# Mutating a nanobody against a DUF5666 protein

Our target is a DUF5666 domain-containing protein from Pseudonocardiaceae.

Target sequence: MRKLLLLVPVVLLLSGCASEWNGEVRFKVRTIGEISSGPVVALDVDGDKPSGTLEQLTSGVTKPDQLPAGVKVGDVVVCSVRQHDANGFDGGNTETAIGPCKRA

Starting nanobody, numbered sequentially: QVQLVESGGGLVQAGGSLRLSCAASGFTLSTRLGAWFRRAPGKEREFVAAISASGDSAFYTDSVKGRFTISRDHAKNTVSLQMNSLRPEDTAVYYCATLNLETNTIYWGQGTRVTVSA

Backbone model:
């Protein structure tokens, strides 16, 4: 018994074309600080670092309006993260956006 | 092109001081939070200090309070970290970072190495 037609879905690997990465990343709240423009939150990646990122993601900073209410130092959140290549394909700096976040 | 470039790292004895500087080119820091992070050998990058866009307030991780001072100079488009009373535990690569408060995006420098010998 042999299938005559093999449907092979085309899997497109875009490794050389990507200038943006998106994912969900688990963070632990390291520090919550207050400055004149409002509170700011420093985050550390909790557990395994994401793979396939444009730049290694180990930590970051975000605003409290990206976090659930009542978040404290030591809490774990899961955040949407977007990275994009700020200088195109020349190997320049990467911009990273962290948020919105949910409680883990 | 957009760049953050750190300078001022080096080797210093415990108890000594260093001043790190971070210069921005291709964009203005005045609307951005300035920050320093560090990565010690074998550890994750951790927060050190942040300064408001205006430069009128700052906050620090507990282990550096009273020893480190973050500052900024809008005319020179720089953020600096004065590190006093250095300890071997402060040995790390120090990264300048900036947060665009309108887009909630962070932008990293390449790092400068600080080694504090016992």
């Amino acid at each position: 018994m042999r299938k005559l037609l093999l449907l092979v879905p085309v899997v497109l690997l875009l490794s050389g074309c990507a200038s943006e990465w998106n994912g969900e990343v688990r963070f632990k709240v390291r520090t919550i600080g207050e400055i004149s423009s409002g509170p700011v939150v420093a985050l550390d990646v909790d557990g395994d670092k994401p793979s396939g990122t444009l730049e290694q993601l180990t930590s970051g900073v975000t605003k409290p309006d990206q976090l659930p209410a009542g978040v404290k130092v030591g809490d774990v959140v899961v955040c949407s993260v977007r990275q994009h290549d700020a200088n195109g394909f020349d190997g320049g700096n990467t911009e990273t956006a962290i948020g919105p976040c949910k409680r883990a | 092109q957009v760049q953050l470039v750190e300078s001022g790292g080096g080797l210093v004895q415990a108890g000594g001081s260093l001043r790190l500087s971070c210069a921005a080119s291709g964009f203005t820091l005045s609307t951005r939070l300035g920050a320093w992070f560090r990565r010690a050998p074998g550890k994750e990058r951790e927060f050190v200090a942040a300064i408001s866009a205006s430069g009128d307030s700052a906050f620090y991780t507990d282990s550096v309070k009273g020893r480190f001072t973050i500052s900024r100079d809008h005319a020179k488009n720089t953020v600096s970290l004065q590190m006093n009373s250095l300890r071997p535990e402060d040995t790390a690569v120090y990264y300048c970072a900036t947060l665009n408060l309108e887009t909630n995006t962070i932008y990293w420098g390449q790092g400068t190495r600080v080694t504090v010998s016992a």

Every structure and every shift in binding here comes from computation, not experiment.

## p.Ser57Asn and p.Phe59Met

We begin in the binder's CDR2 with p.Ser57Asn and p.Phe59Met, and predicted binding is weaker. Originally, Ser57 hydrogen-bonds to the backbone of target Ser36, while Phe59 covers target Thr31, Gly33, Ile35 and Val40. The mutant cannot be placed reliably, so the starting nanobody remains our working design.

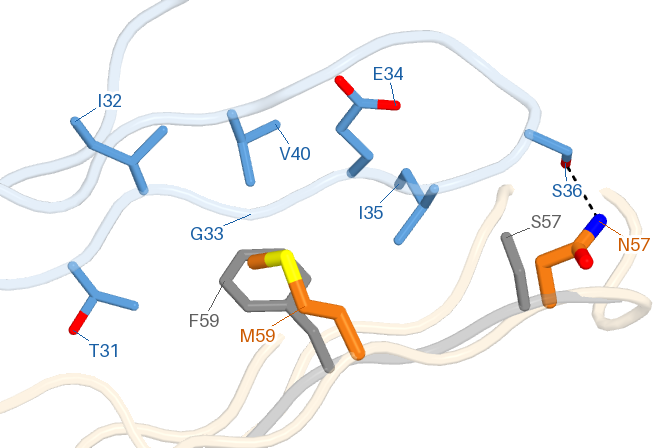
Here are p.Ser57Asn and p.Phe59Met near target Thr31, Ile35 and Ser36, with old side chains gray, new ones orange and target residues blue. In every panel, a dashed line is a polar contact in that particular model; only those that persist from model to model count as bonds in the text.

## p.Ser52Thr and p.Leu99Asn

With p.Ser52Thr and p.Leu99Asn, predicted affinity falls sharply. Ser52 in CDR2 normally rests against target Ile35, and Leu99 in CDR3 grazes target Val61 and Lys63. Without a trustworthy new pose, we cannot say why.

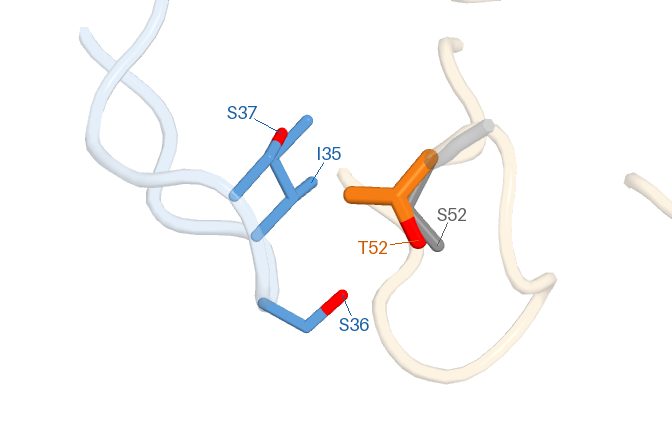
Overlaid on the earlier pose, p.Ser52Thr appears beside target Ile35, Ser36 and Ser37.

## p.Thr105Val

In CDR3, p.Thr105Val has a positive predicted effect. Trading a hydroxyl for a methyl moves the contact from target Ala97 to Glu95, and binder Phe37 and Leu99 gain packing against target Gly60 and Val61, respectively. A nonpolar, branched residue may suit this target strand. This becomes the working design.

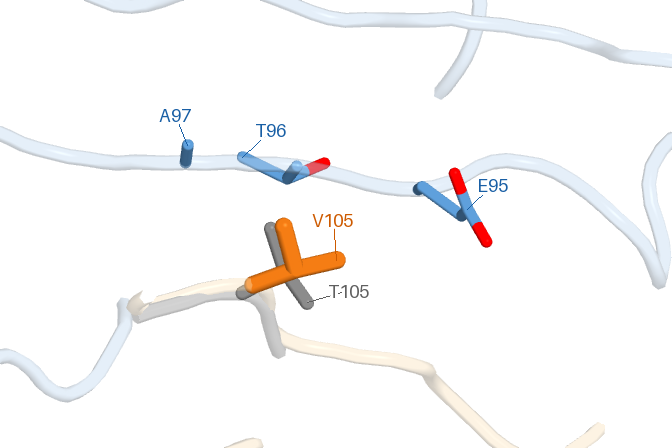
We see p.Thr105Val alongside target Glu95, Thr96 and Ala97.

## p.Val105Ile and p.Ile106Phe

Add p.Val105Ile and p.Ile106Phe, and predicted affinity rises greatly. The partners stay the same: Ile105 meets target Glu95, while Phe106 lies against target Gly60, Val61, Thr96 and Ile98, keeping a backbone hydrogen bond with that threonine. Larger side chains may fill the space better, though we cannot divide the credit. We keep both.

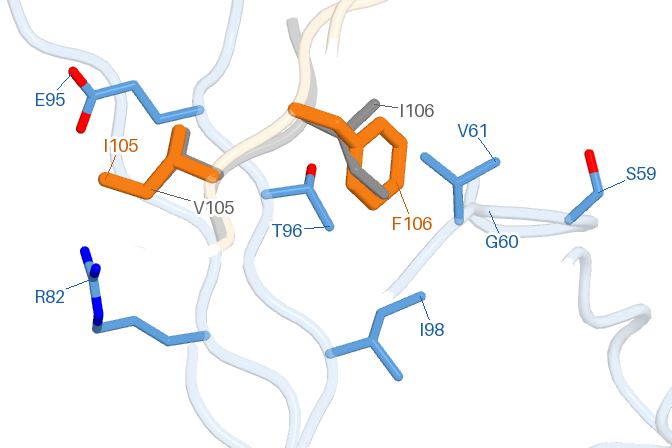
Target Val61, Glu95, Thr96 and Ile98 surround p.Val105Ile and p.Ile106Phe.

## p.Leu101Glu and p.Phe106Gln

The design with p.Leu101Glu and p.Phe106Gln scores above the working design. Where Leu101 offers target Lys63 packing and a backbone hydrogen bond, Glu101 offers packing and a salt bridge, and also hydrogen-bonds to target Ser37. Gln106 gives up some of the ring's packing but hydrogen-bonds to the backbone of target Val61. Either polar match could be responsible, and both carry forward.

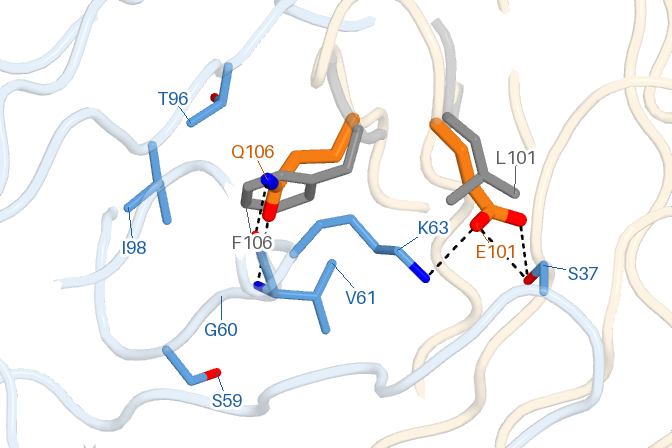
Here p.Leu101Glu and p.Phe106Gln appear with target Ser37, Val61, Lys63 and Thr96.

## p.Leu33Pro and p.Ser54Trp

Next come p.Leu33Pro in CDR1 and p.Ser54Trp in CDR2, and predicted binding is much weaker. The pose shifts, with Pro33 touching target Pro39 and Val40 where leucine touches Ile35 and Val40. Ser54 only brushes target Ser36, and bulky tryptophan finds no stable partner.

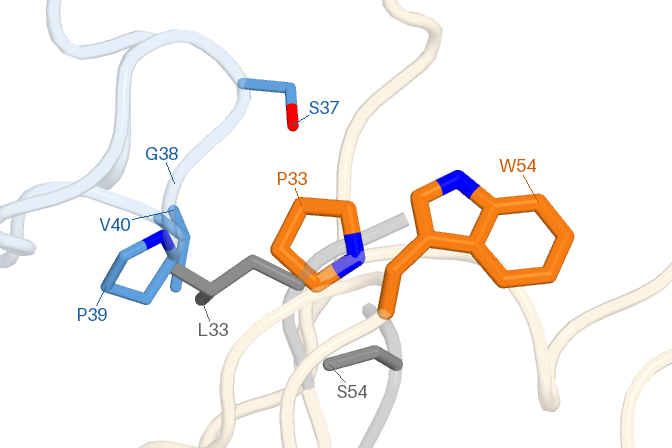
With the old binder overlaid on the new pose, p.Leu33Pro and p.Ser54Trp appear near target Pro39 and Val40.

## p.Asn104His and p.Gln106Gly

For p.Asn104His with p.Gln106Gly, the predicted effect is strongly negative. Histidine exchanges asparagine's hydrogen bonds to target Thr62 and the Ile98 backbone for one to target Gln66. Glycine keeps only the backbone pairing with target Thr96. The binder shifts, perhaps because CDR3 is less firmly anchored.

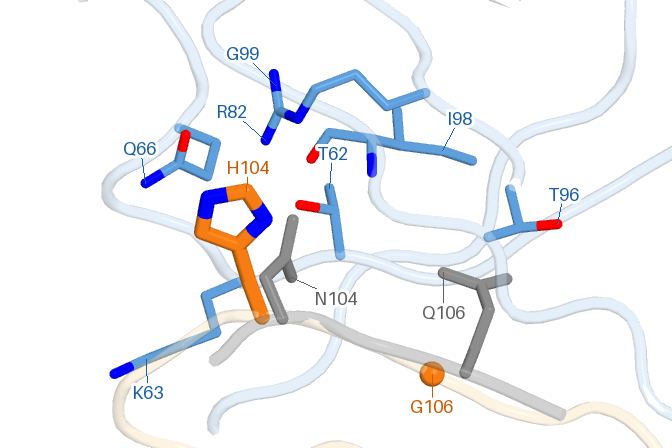
We see p.Asn104His and p.Gln106Gly among target Thr62, Gln66, Thr96 and Ile98.

## p.Leu99Ala and p.Gln106Leu

Combining p.Leu99Ala and p.Gln106Leu scores far below the working design. By now Leu99 lies along target Val61, Thr62 and Lys63. Alanine may be too short for that, and leucine cannot supply Gln106's side-chain hydrogen bond, but we have no dependable pose to check.

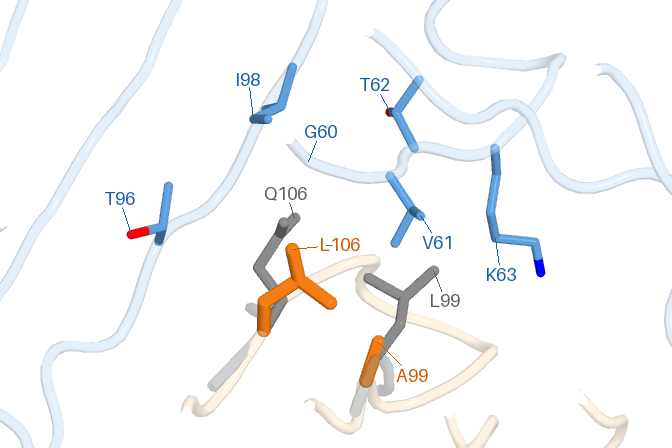
Target Val61, Thr62, Lys63 and Thr96 frame p.Leu99Ala and p.Gln106Leu.

## p.Ser52Gln and p.Gln106Trp

With p.Ser52Gln and p.Gln106Trp, predicted affinity falls steeply. Ser52 skims target Ile35 and Ser36, while Gln106 fits against target Val61 and Thr96. Both replacements are larger, so crowding is possible, but the new pose is uncertain.

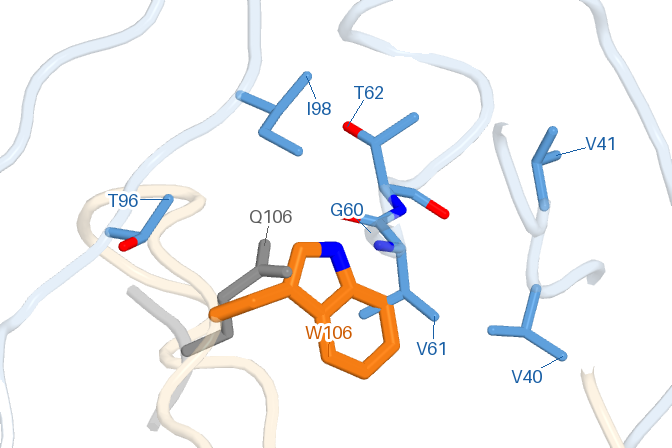
Overlaid on the earlier pose, p.Gln106Trp sits near target Val61, Thr96 and Ile98.

## p.Ser57Thr and p.Ile105Lys

Now take p.Ser57Thr and p.Ile105Lys: predicted binding is weaker. Yet threonine keeps serine's contacts and adds a hydrogen bond to target Ser36, while lysine still lies against target Glu95 and adds a salt bridge. The contacts don't explain this result.

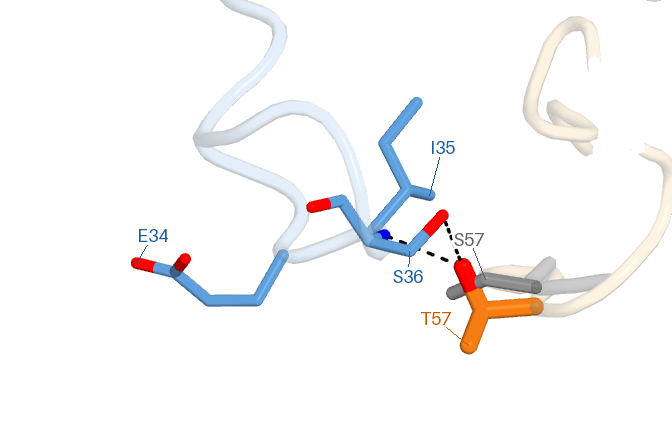
Here is p.Ser57Thr beside target Glu34, Ile35 and Ser36.

## p.Phe59Asn

On its own, p.Phe59Asn has a large negative predicted effect. Phenylalanine spans target Thr31 and Gly33, whereas asparagine reaches only the glycine. Because glycine leaves a strand's surface open, a broad ring plausibly covers it better than a small amide.

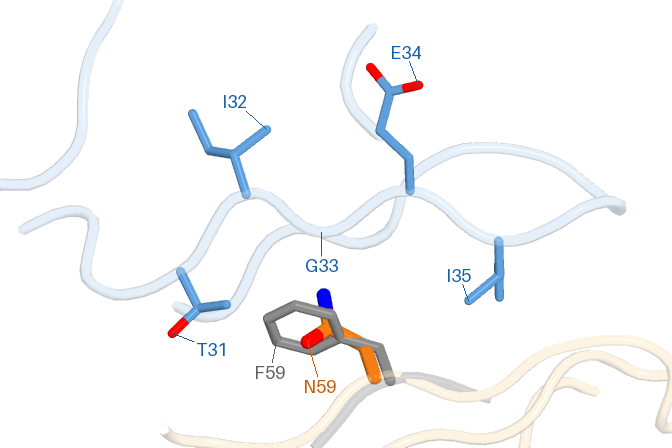
We see p.Phe59Asn against target Thr31 through Ile35.

## p.Gln106Tyr and p.Tyr107Ala

Pair p.Gln106Tyr with p.Tyr107Ala, and predicted binding is far weaker. Tyr106 packs more widely but lacks the hydrogen bond to target Val61. Tyr107 lies along target Asn93, Thr94 and Glu95, hydrogen-bonding to the last, while alanine merely grazes the threonine. Either loss could matter.

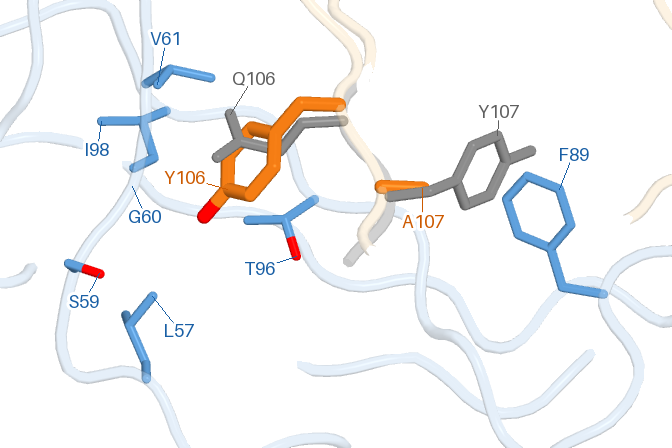
Target Gly60, Val61, Phe89 and Thr96 accompany p.Gln106Tyr and p.Tyr107Ala.

## p.Asp56Lys and p.Phe59Lys

Back in CDR2, p.Asp56Lys with p.Phe59Lys scores far below the working design. Lys56 loses aspartate's hydrogen bond to target Ser36 and finds no lasting substitute. Lys59 touches target Thr31 but not Gly33, again suggesting incomplete cover of that strand.

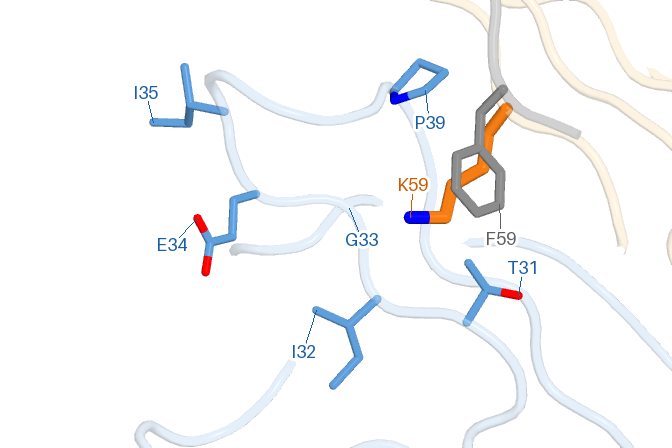
Here p.Phe59Lys appears with target Thr31, Gly33 and Ile35.

## p.Gln106Met and p.Tyr107Trp

After p.Gln106Met and p.Tyr107Trp, predicted affinity falls a long way. Methionine still touches target Val61 but loses the hydrogen bond. Of tyrosine's contacts, tryptophan retains only packing against target Glu95. Bulk apparently does not replace well-placed polar groups.

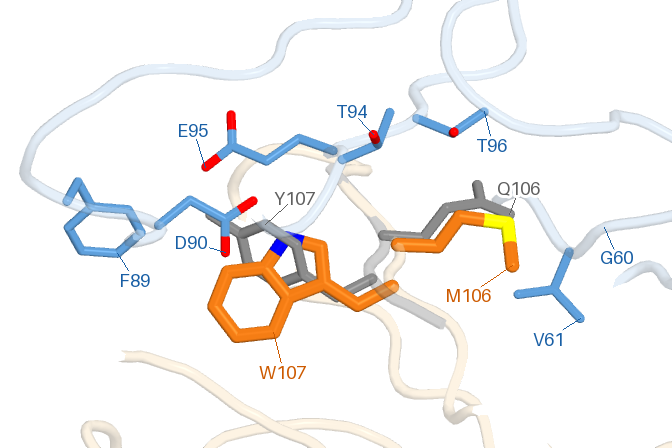
We see p.Gln106Met and p.Tyr107Trp near target Val61, Thr94, Glu95 and Thr96.

## p.Ile105Met and p.Gln106Tyr

Together, p.Ile105Met and p.Gln106Tyr have a strongly negative predicted effect. Methionine extends its contact from target Glu95 to Thr96 and Ala97, and tyrosine hydrogen-bonds to the target backbone at Ser59 instead of Val61. Meanwhile, the binder's N-terminus loses contacts with target Asp90, Gly92 and Asn93, which may outweigh the added packing.

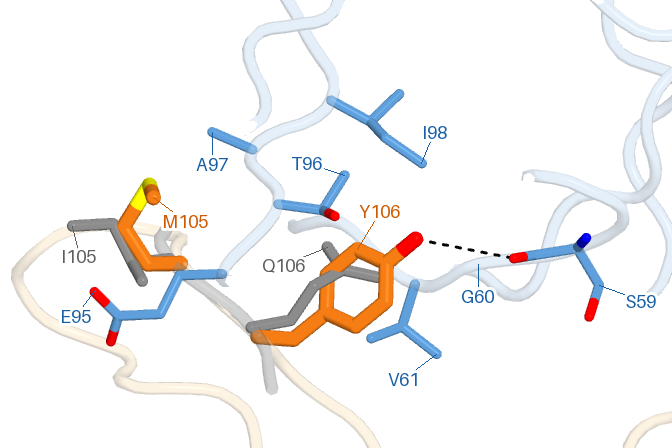
Target Ser59, Val61, Glu95 and Ala97 flank p.Ile105Met and p.Gln106Tyr.

## p.Leu33Tyr and p.Phe59His

With p.Leu33Tyr and p.Phe59His, we get much weaker predicted binding. Tyr33 trades target Ile35 for Pro39, and His59 keeps target Gly33 but loses Thr31. Binder Glu101 also loses its salt bridge, so the cost may extend beyond this patch.

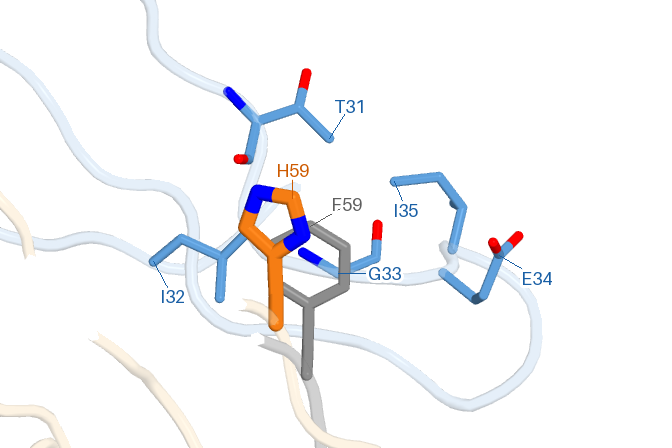
Here is p.Phe59His beside target Thr31 through Ile35.

## p.Ser57Ile and p.Gln106Ala

The design carrying p.Ser57Ile and p.Gln106Ala scores below the working design. Ile57 still touches target Ile35, and Ala106 still pairs with the backbone of target Thr96. Neither side chain can hydrogen-bond, however, and the lost bonds to target Ser36 and Val61 probably contribute.

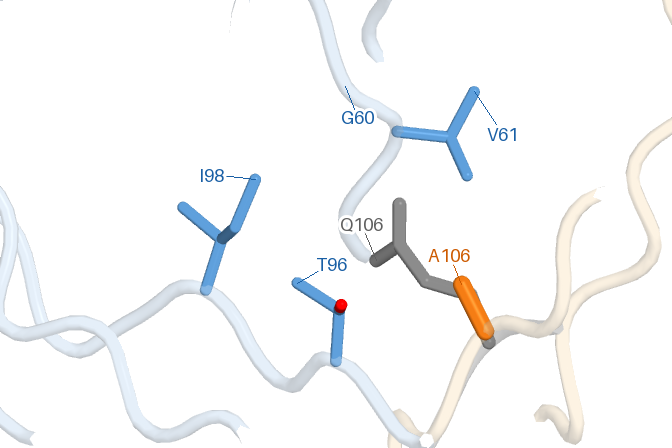
We see p.Gln106Ala among target Gly60, Val61, Thr96 and Ile98.

## p.Gln106Ser

With p.Gln106Ser alone, predicted affinity falls. Serine hydrogen-bonds to the backbone of target Thr96 but does not reach target Val61, and binder Glu101 loses its salt bridge. This suggests that glutamine's length matters along with its polarity.

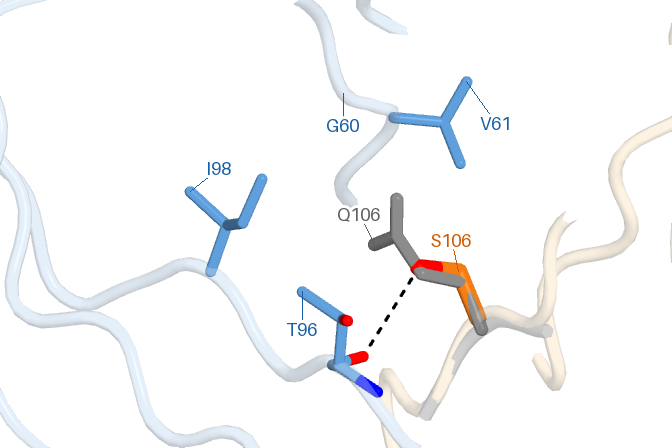
Target Gly60, Val61, Thr96 and Ile98 surround p.Gln106Ser.

## p.Ile105Pro

For p.Ile105Pro, the predicted effect is negative. Proline touches target Glu95 just as isoleucine does, but binder Glu101 and Asn104 lose contacts with target Lys63 and Gln66, respectively. Its rigid ring may disturb the neighbouring loop.

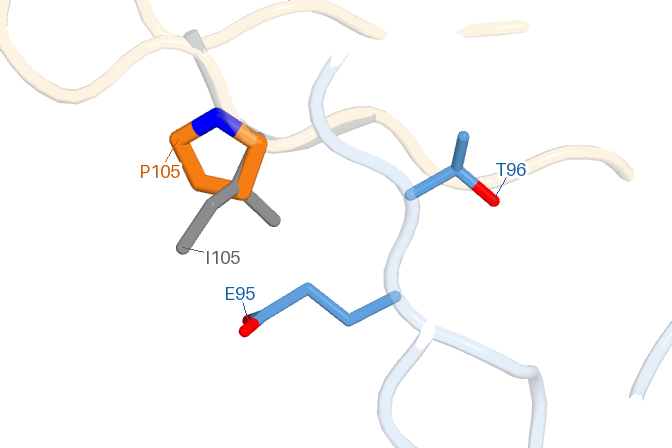
Here p.Ile105Pro sits beside target Glu95 and Thr96.

## p.Leu101Glu, p.Thr105Ile and p.Ile106Gln

Our best design carries these three CDR3 mutations. Its predicted binding is far stronger than the starting nanobody's, and its interface is modelled with confidence.

Final sequence: QVQLVESGGGLVQAGGSLRLSCAASGFTLSTRLGAWFRRAPGKEREFVAAISASGDSAFYTDSVKGRFTISRDHAKNTVSLQMNSLRPEDTAVYYCATLNEETNIQYWGQGTRVTVSA

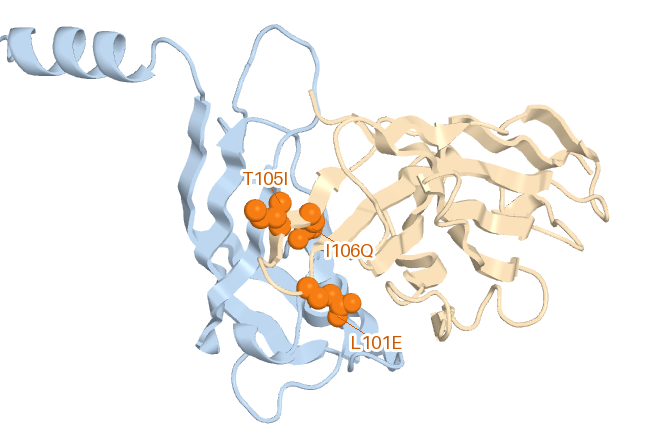
The whole complex shows the target in pale blue, the binder in pale orange, and p.Leu101Glu, p.Thr105Ile and p.Ile106Gln as orange spheres.

So what does this target want? The predictions favor a CDR3 that pairs its backbone with target Thr96, with a branched, nonpolar residue at binder position 105 and a glutamine at 106 reaching the backbone of target Val61. They also favor Glu101 facing target Lys63, and keeping binder Leu99, Asn104 and Tyr107, although none of these four is tested alone. Outside CDR3, the clearest preference is for binder Phe59 over target Thr31 and Gly33. Paired mutations also support the binder's aliphatic Leu33 against target Ile35 and Val40, and its small, polar Asp56 and Ser57 beside target Ser36.

The predictions argue against polar replacements for binder Phe59, proline at 105, and exchanging Gln106 for something shorter or bulkier. They also warn us against assuming that an extra hydrogen bond or salt bridge makes a better design.